# Variants of a minibinder against a WXG100 family protein

The target was a WXG100 family type VII secretion target from Bacillaceae.

Target sequence: MKINVGQAYSQANRISDYAQDLNDIKSRLQDFKGNLNSGWQAQEMVYINNAINSISREISELQTLLFSIGPDIVAAANEIRREEEAREAAERAAAERAAAEREARLKNTGLR

Starting binder sequence: MNKEERLDKLEKRVEMDKKIAETMEILFKGLFAVAKNPGDKKLYKKYKKIAKEAMKEGPPEFKEFVKQIYLILKKMEKEANS

In silico complex, binder last:
């Protein structure tokens, strides 16, 4: 068995880890926003706050998409495994044919 | 069917958001560095360049954030030179 269903689950776990990384980034952006607000009193803070809020909303949407795609990743990995098994069988057959041809050439030329 | 394409697109979005967050962190640290060293003209040039490059990509609200950082850097640079 060449394709590993555990690798598909590992990919799903990596996507979940990406979502957690994005949540950590969101939290750090809120901390930076607070630090700027306490140390910086400028009209520009409205635009900075709006940008942070918009990026946080985008990150939340991406997290939702990542969590919703996990079952699909497992299903896709099973489909990929079936396709890879067929391709490897074809490659094995081609390699056996090439090896037989190479052996026949060596036999004809007297080389070993 | 586009399950593999959906995953590829989502991974690219994650990478973009990570780059956005890293850039915001760099620019915040740049503002504090410039505030602590107002006479260091190389810091203004460094972070203005970073901000101008960052304006080229990302969602509109990120570009607005970067634009405001750039304007703040210019304002502080003028005050340091006056």

None of these binders was made or assayed; all structures and effects on binding are computed predictions.

Trial 1. The change p.Glu4Ile was predicted to be tolerated relative to the starting design, which remained the reference. In the binder's first helix, Glu4 had no stable partner, whereas isoleucine lay against target Met1 and Ile3. Binder Phe28 also gained contact with target Ile52, but the added nonpolar contacts brought no clear benefit.

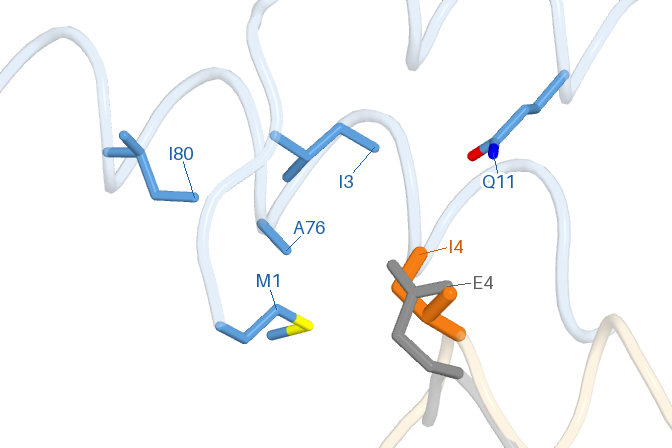
The site of p.Glu4Ile, with the old side chain in gray, the new one in orange and target residues, including Met1, Ile3 and Gln11, in blue. Throughout, dashed lines are the polar contacts of just the one model drawn; a bond that most other predictions lack is treated as absent in the text.

Trial 2. With p.Arg13Lys, predicted binding was weaker than for the reference. Arg13, in the binder's first helix, had rested against target Leu62, and the variant could not be placed reliably on the target. Since lysine kept the positive charge, the length or shape of arginine may have been what mattered.

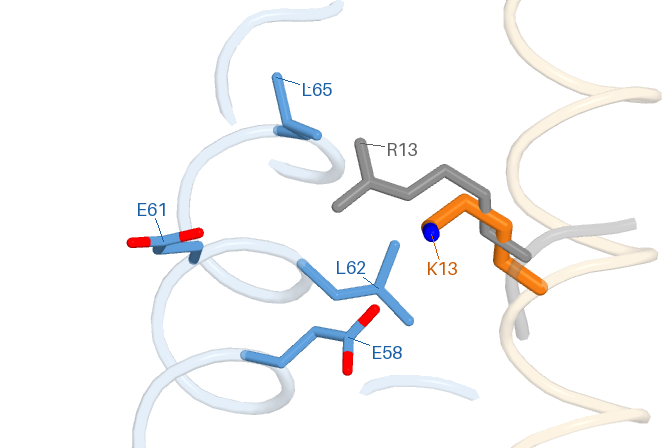
The change p.Arg13Lys beside target Glu58, Glu61, Leu62 and Leu65.

Trial 3. The first-helix pair p.Leu7Val/p.Leu10Lys was predicted to be damaging. Binder Leu7 had only grazed target Ile15, Ile69 and Ile73, while binder Leu10 sat among target Leu62, Leu65, Leu66 and Ile69. The variant had no dependable binding geometry. A charge in that hydrophobic patch was a plausible cause, although neither change was tried alone.

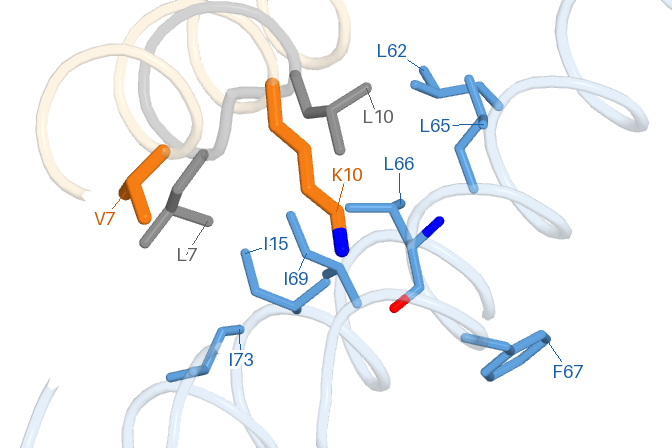
The p.Leu7Val/p.Leu10Lys variant overlaid on the reference pose, near target Ile15, Leu62, Leu65, Leu66 and Ile69.

Trial 4. For p.Val14Ile/p.Glu61Leu, predicted affinity was essentially unchanged, and the reference was kept. At binder position 14, the larger isoleucine still touched target Tyr18 but exchanged target Leu62 for Leu22. In the binder's third helix, Leu61 met target Ser54 as the glutamate had. Swapping one hydrophobic neighbor for another seemed consistent with the neutral result.

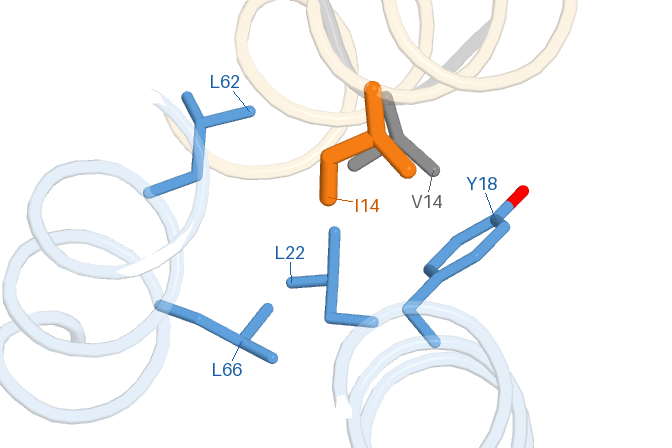
The change p.Val14Ile among target Tyr18, Leu22, Leu62 and Leu66.

Trial 5. The combination p.Asp17Leu/p.Ile72Leu was predicted to be harmless, but was not carried forward. Binder Asp17 had been close to the like charge of target Glu58; leucine removed that pairing and reached target Leu62. In the third helix, binder Leu72 kept target Trp40 but lost Glu44. Binder Lys3 and Met24 picked up target Ile73 and Phe32, respectively. Gains and losses may have cancelled.

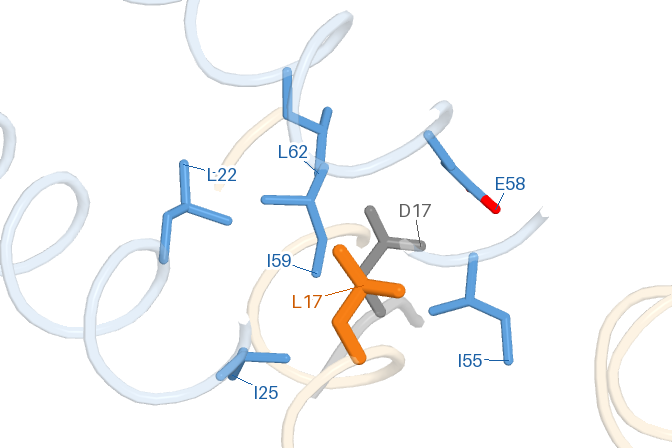
The change p.Asp17Leu with target Ile55, Glu58, Ile59 and Leu62.

Trial 6. Together, p.Leu10Glu/p.Arg13Lys were predicted to destabilize the complex. Both original binder residues had touched target Leu62, and the variant's placement was too uncertain to assign new contacts. A carboxylate would be expected to suit this leucine-rich surface poorly, but p.Arg13Lys had already been unfavorable alone, so the share due to position 10 was unknown.

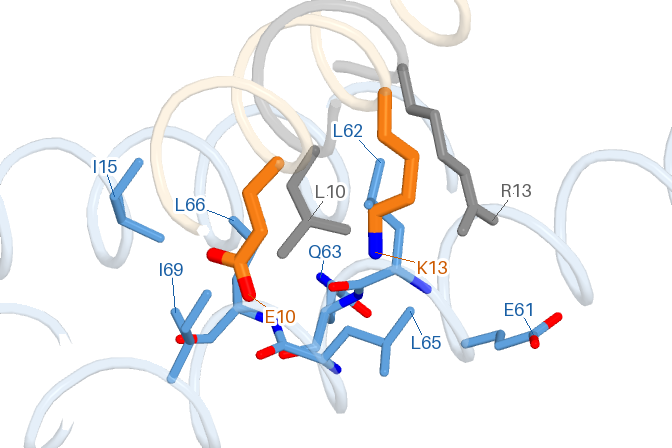
The p.Leu10Glu/p.Arg13Lys variant superimposed on the reference pose, with target Glu61, Leu62, Leu65, Leu66 and Ile69.

Trial 7. The change p.Gln68His lowered predicted affinity. Gln68, in the binder's third helix, had lain along target Tyr47 and Ile48, and no trustworthy arrangement emerged with histidine. A rigid ring may have followed that surface less well than the flexible glutamine.

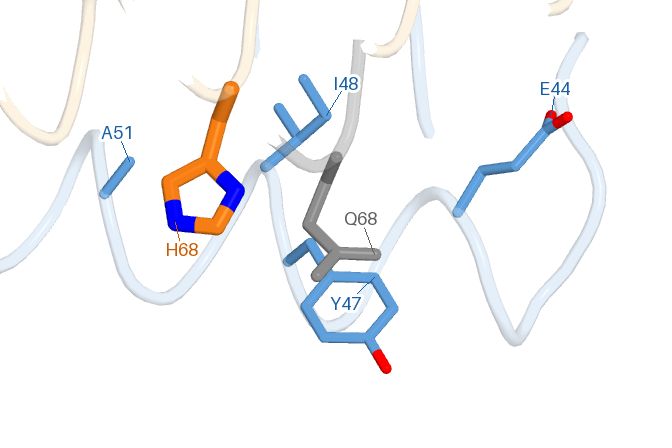
The change p.Gln68His near target Glu44, Tyr47, Ile48 and Ala51.

Trial 8. With p.Leu10Val/p.Val14Trp, predicted binding was weaker. Binder Leu10 had occupied the target patch running from Leu62 to Ile69, and binder Val14 had fitted against target Tyr18 and Leu62. The new contacts could not be established. Valine may have been too short at position 10, tryptophan too bulky at position 14, or both.

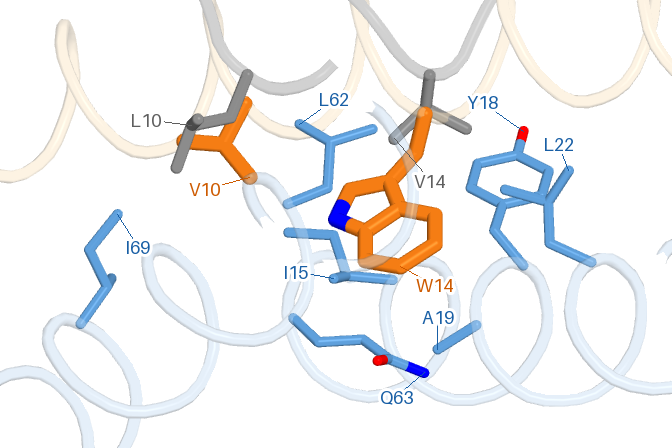
The changes p.Leu10Val/p.Val14Trp with target Ile15, Tyr18, Leu22, Leu62 and Ile69.

Trial 9. The third-helix change p.Phe62Asp was predicted to be harmful. Binder Phe62 had merely brushed target Ile55, and the variant found no reliable placement, so interface contacts explained little. The ring might have supported the binder's own fold, a role for which a small charged residue is poorly suited.

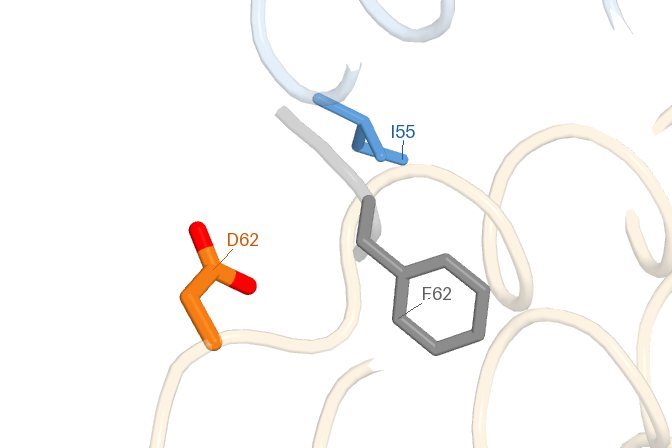
The p.Phe62Asp variant laid over the reference pose, beside target Ile55.

Trial 10. Predicted affinity was lower for p.Leu7Thr/p.Glu64Met. Both binder residues had made only marginal contact, Leu7 with target Ile15, Ile69 and Ile73, and Glu64 with target Tyr47. The variant's position on the target was uncertain. As in trial 3, a smaller, beta-branched residue replaced Leu7, which hinted at a preference for leucine without isolating it.

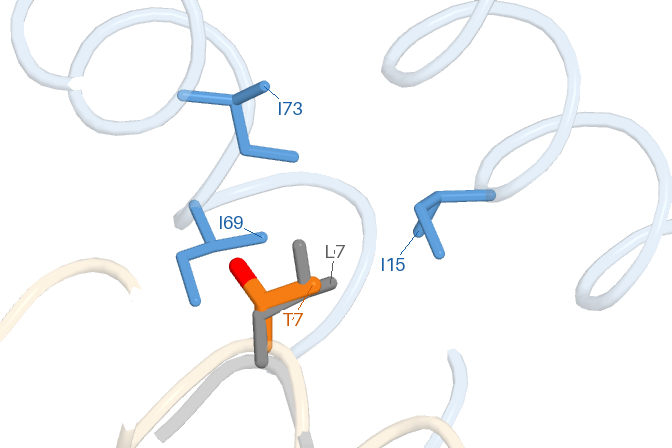
The change p.Leu7Thr overlaid on the reference pose, with target Ile15, Ile69 and Ile73.

Trial 11. On its own, p.Ile72Leu was predicted to be damaging. Binder Ile72 had contacted target Trp40 and Glu44, while the leucine variant gave no convincing model of the complex. Its different branching may have fitted less well. This suggested that p.Asp17Leu had offset a cost at position 72 in trial 5.

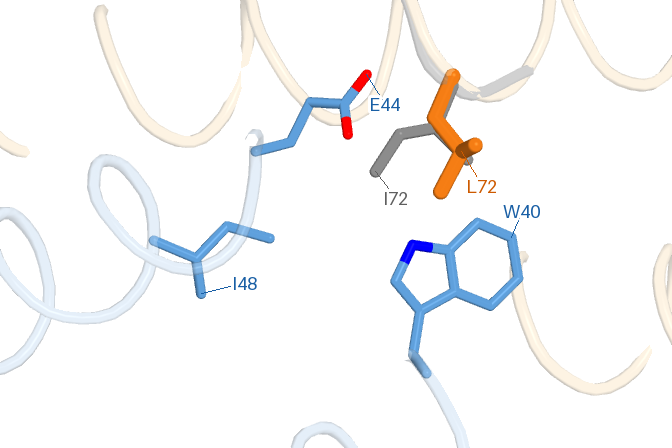
The p.Ile72Leu variant placed on the reference pose, near target Trp40, Glu44 and Ile48.

Trial 12. The change p.Gln68Met was predicted to destabilize the complex. Whether methionine kept binder Gln68's contacts with target Tyr47 and Ile48 could not be judged from the uncertain model. Methionine is flexible, so rigidity could not explain both this result and the one for histidine; the shape or polarity of the glutamine amide was a likelier common factor.

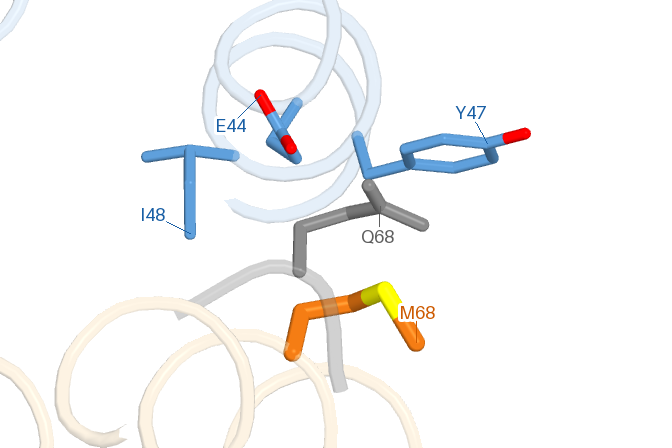
The change p.Gln68Met beside target Glu44, Tyr47 and Ile48.

Trial 13. The third-helix pair p.Glu64Ile/p.Phe65Lys was predicted to be tolerated, leaving the reference in place. Binder Ile64 lost the glutamate's faint contact with target Tyr47, while binder Lys65 traded target Ile48 for Ile55 and a salt bridge to Glu58. The binder shifted, bringing its Val14, Glu22 and Glu25 against target Leu66, Ile25 and Arg28, respectively, and separating its Met24 and Glu61 from target Leu29 and Ser54. The new contacts apparently balanced those given up.

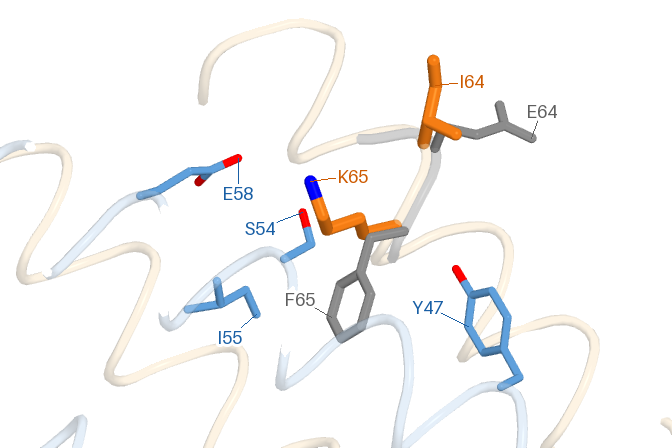
The changes p.Glu64Ile/p.Phe65Lys, with the old binder laid onto the new pose, near target Tyr47, Ser54, Ile55 and Glu58.

Trial 14. With p.Glu22Asp, predicted binding was much stronger, and the variant became the reference. In the binder's first helix, Glu22 had lacked a consistent partner, whereas aspartate formed a salt bridge with target Arg28. The charge was the same, so the shorter side chain probably positioned it better. Elsewhere, target Tyr18 gained packing from binder Leu7 and a hydrogen bond from binder Glu11, and binder Met24 reached target Phe32, suggesting better seating of the whole helix.

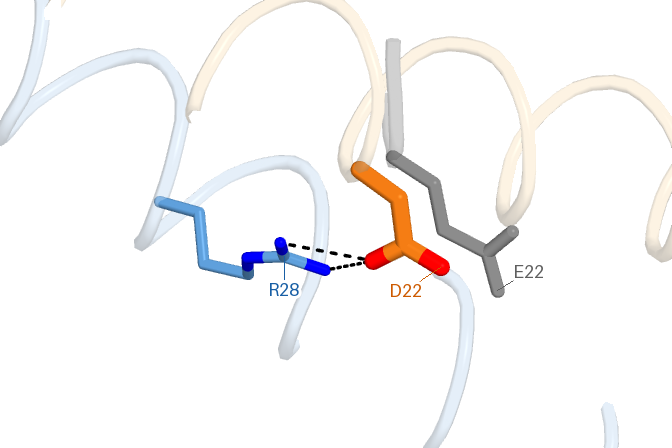
The change p.Glu22Asp with target Arg28.

Trial 15. Adding p.Glu15Val/p.Asp17Tyr was predicted to be advantageous, and both changes entered the reference. Binder position 15 made no lasting target contact before or after. Binder Tyr17 replaced a negative charge near target Glu58 with a ring against target Ile55, Ile59 and Leu62, making it the likelier contributor, though it was not tried alone. The gain came despite the loss of three links: binder Arg6's hydrogen bond to target Ser68, binder Arg13's salt bridge to target Glu58 and binder Glu61's contact with target Ile55.

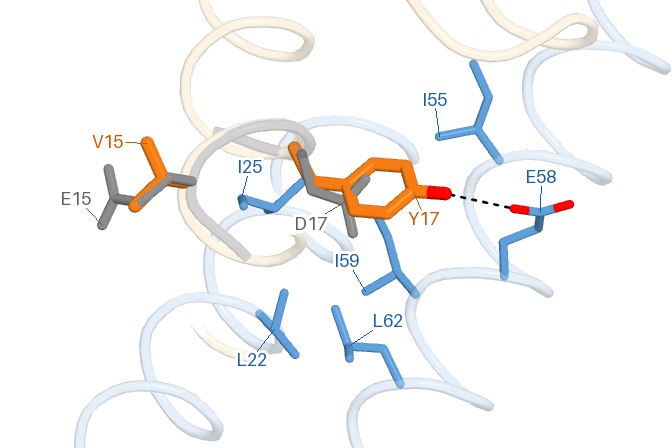
The changes p.Glu15Val/p.Asp17Tyr with target Ile55, Glu58, Ile59 and Leu62.

Trial 16. The pair p.Ala35Lys/p.Glu61Ser was predicted to stabilize the complex further and was carried into the reference. Binder Lys35 kept alanine's contact with target Trp40 and added a hydrogen bond to the backbone of target Gly39. Binder Ser61 stayed against target Ser54 and replaced a like-charge pairing with target Glu58 by a hydrogen bond. Binder Tyr17 also came to rest on that glutamate. Either change, or both, could have supplied the benefit.

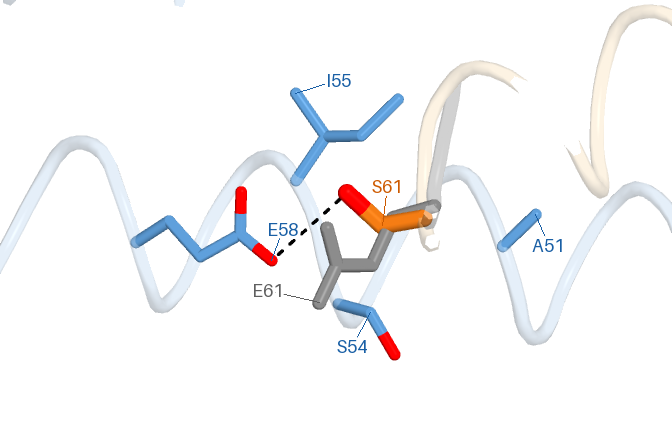
The change p.Glu61Ser near target Ala51, Ser54, Ile55 and Glu58.

Trial 17. For p.Glu11Asp/p.Ser61Leu, predicted affinity was far lower, and the reference stood. Binder Asp11 kept the contacts with target Tyr18 but lost the salt bridge to target Arg14, perhaps for lack of reach. Binder Leu61 touched target Ser54 and Glu58 without serine's hydrogen bond. Packing also rearranged elsewhere: among other shifts, binder Val14 and Ala21 left target Leu62 and Ile25, while binder Ile69 met target Ile48. Leu61 had been tolerated in trial 4, where it replaced glutamate, so the lost polar interactions seemed a better explanation than leucine itself. Their separate costs were unknown.

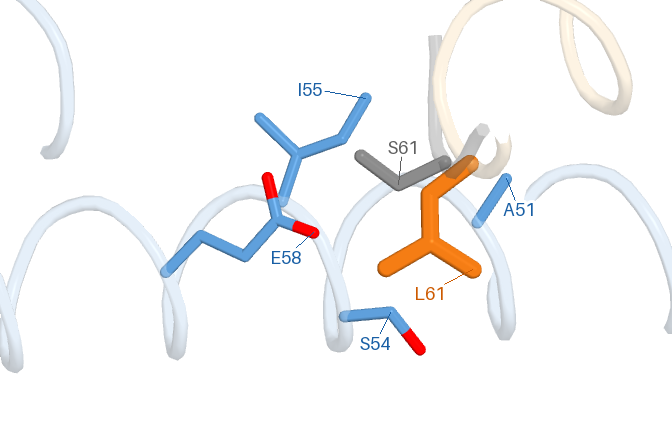
The change p.Ser61Leu beside target Ala51, Ser54, Ile55 and Glu58.

Trial 18. The change p.Ile72Tyr was predicted to be harmless and was not adopted. Like binder Ile72 in this reference, tyrosine lay against target Trp40 and Met45, and it added a hydrogen bond to the tryptophan. Binder Leu7 also picked up target Tyr18. The site appeared to have room for a ring, though the new hydrogen bond may only have replaced one to water.

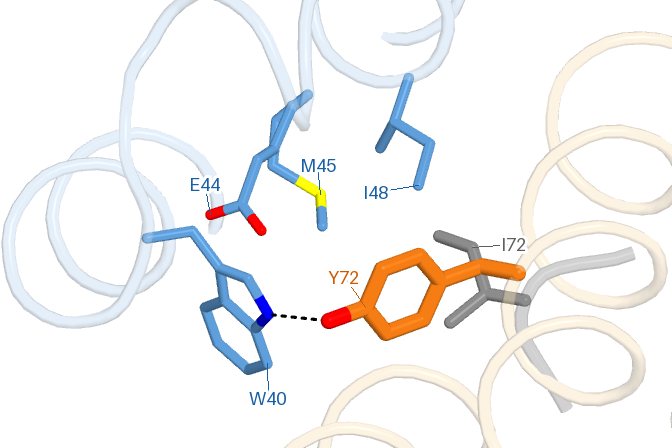
The change p.Ile72Tyr with target Trp40, Glu44, Met45 and Ile48.

The best design overall came from trial 16 and carried p.Glu15Val/p.Asp17Tyr/p.Glu22Asp/p.Ala35Lys/p.Glu61Ser. Its predicted binding was much stronger than that of the starting design, and its interface was modelled with confidence.

Final binder sequence: MNKEERLDKLEKRVVMYKKIADTMEILFKGLFAVKKNPGDKKLYKKYKKIAKEAMKEGPPSFKEFVKQIYLILKKMEKEANS

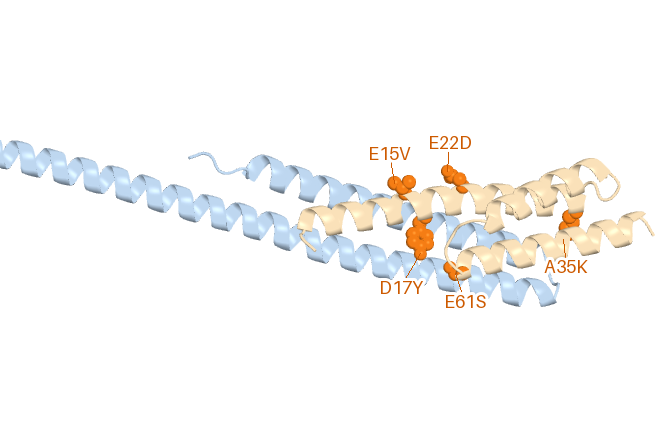
The whole final complex, with the target in pale blue, the binder in pale orange and side chains that differ from the start as orange spheres.

The predictions favored a binder whose first helix covered the target's hydrophobic face. Binder Leu10, Val14 and Tyr17 gathered around target Leu62, binder Met24 and Phe28 met target Phe32, and binder Leu31 and Phe32 joined third-helix Ile72 and Met76 around target Trp40. Complementary charges bordered this surface, with binder Glu11, Lys18 and Lys75 pairing with target Arg14, Asp21 and Glu44, respectively, and binder Asp22 and Glu25 with target Arg28. The short acid at position 22 was the only change to give a large predicted gain alone. Near target Glu58, the favored designs had uncharged hydrogen-bond donors, binder Tyr17 and Ser61, in place of acids, and the best also reached the target backbone through Lys35; all three arrived in paired changes.

The predictions also favored keeping binder Arg13, Phe62 and Gln68, and isoleucine or tyrosine over leucine at position 72. On the less direct evidence of paired changes, they argued against charged or smaller residues at binder position 10, smaller ones at 7, tryptophan at 14, and giving up the polar interactions of Glu11 and Ser61.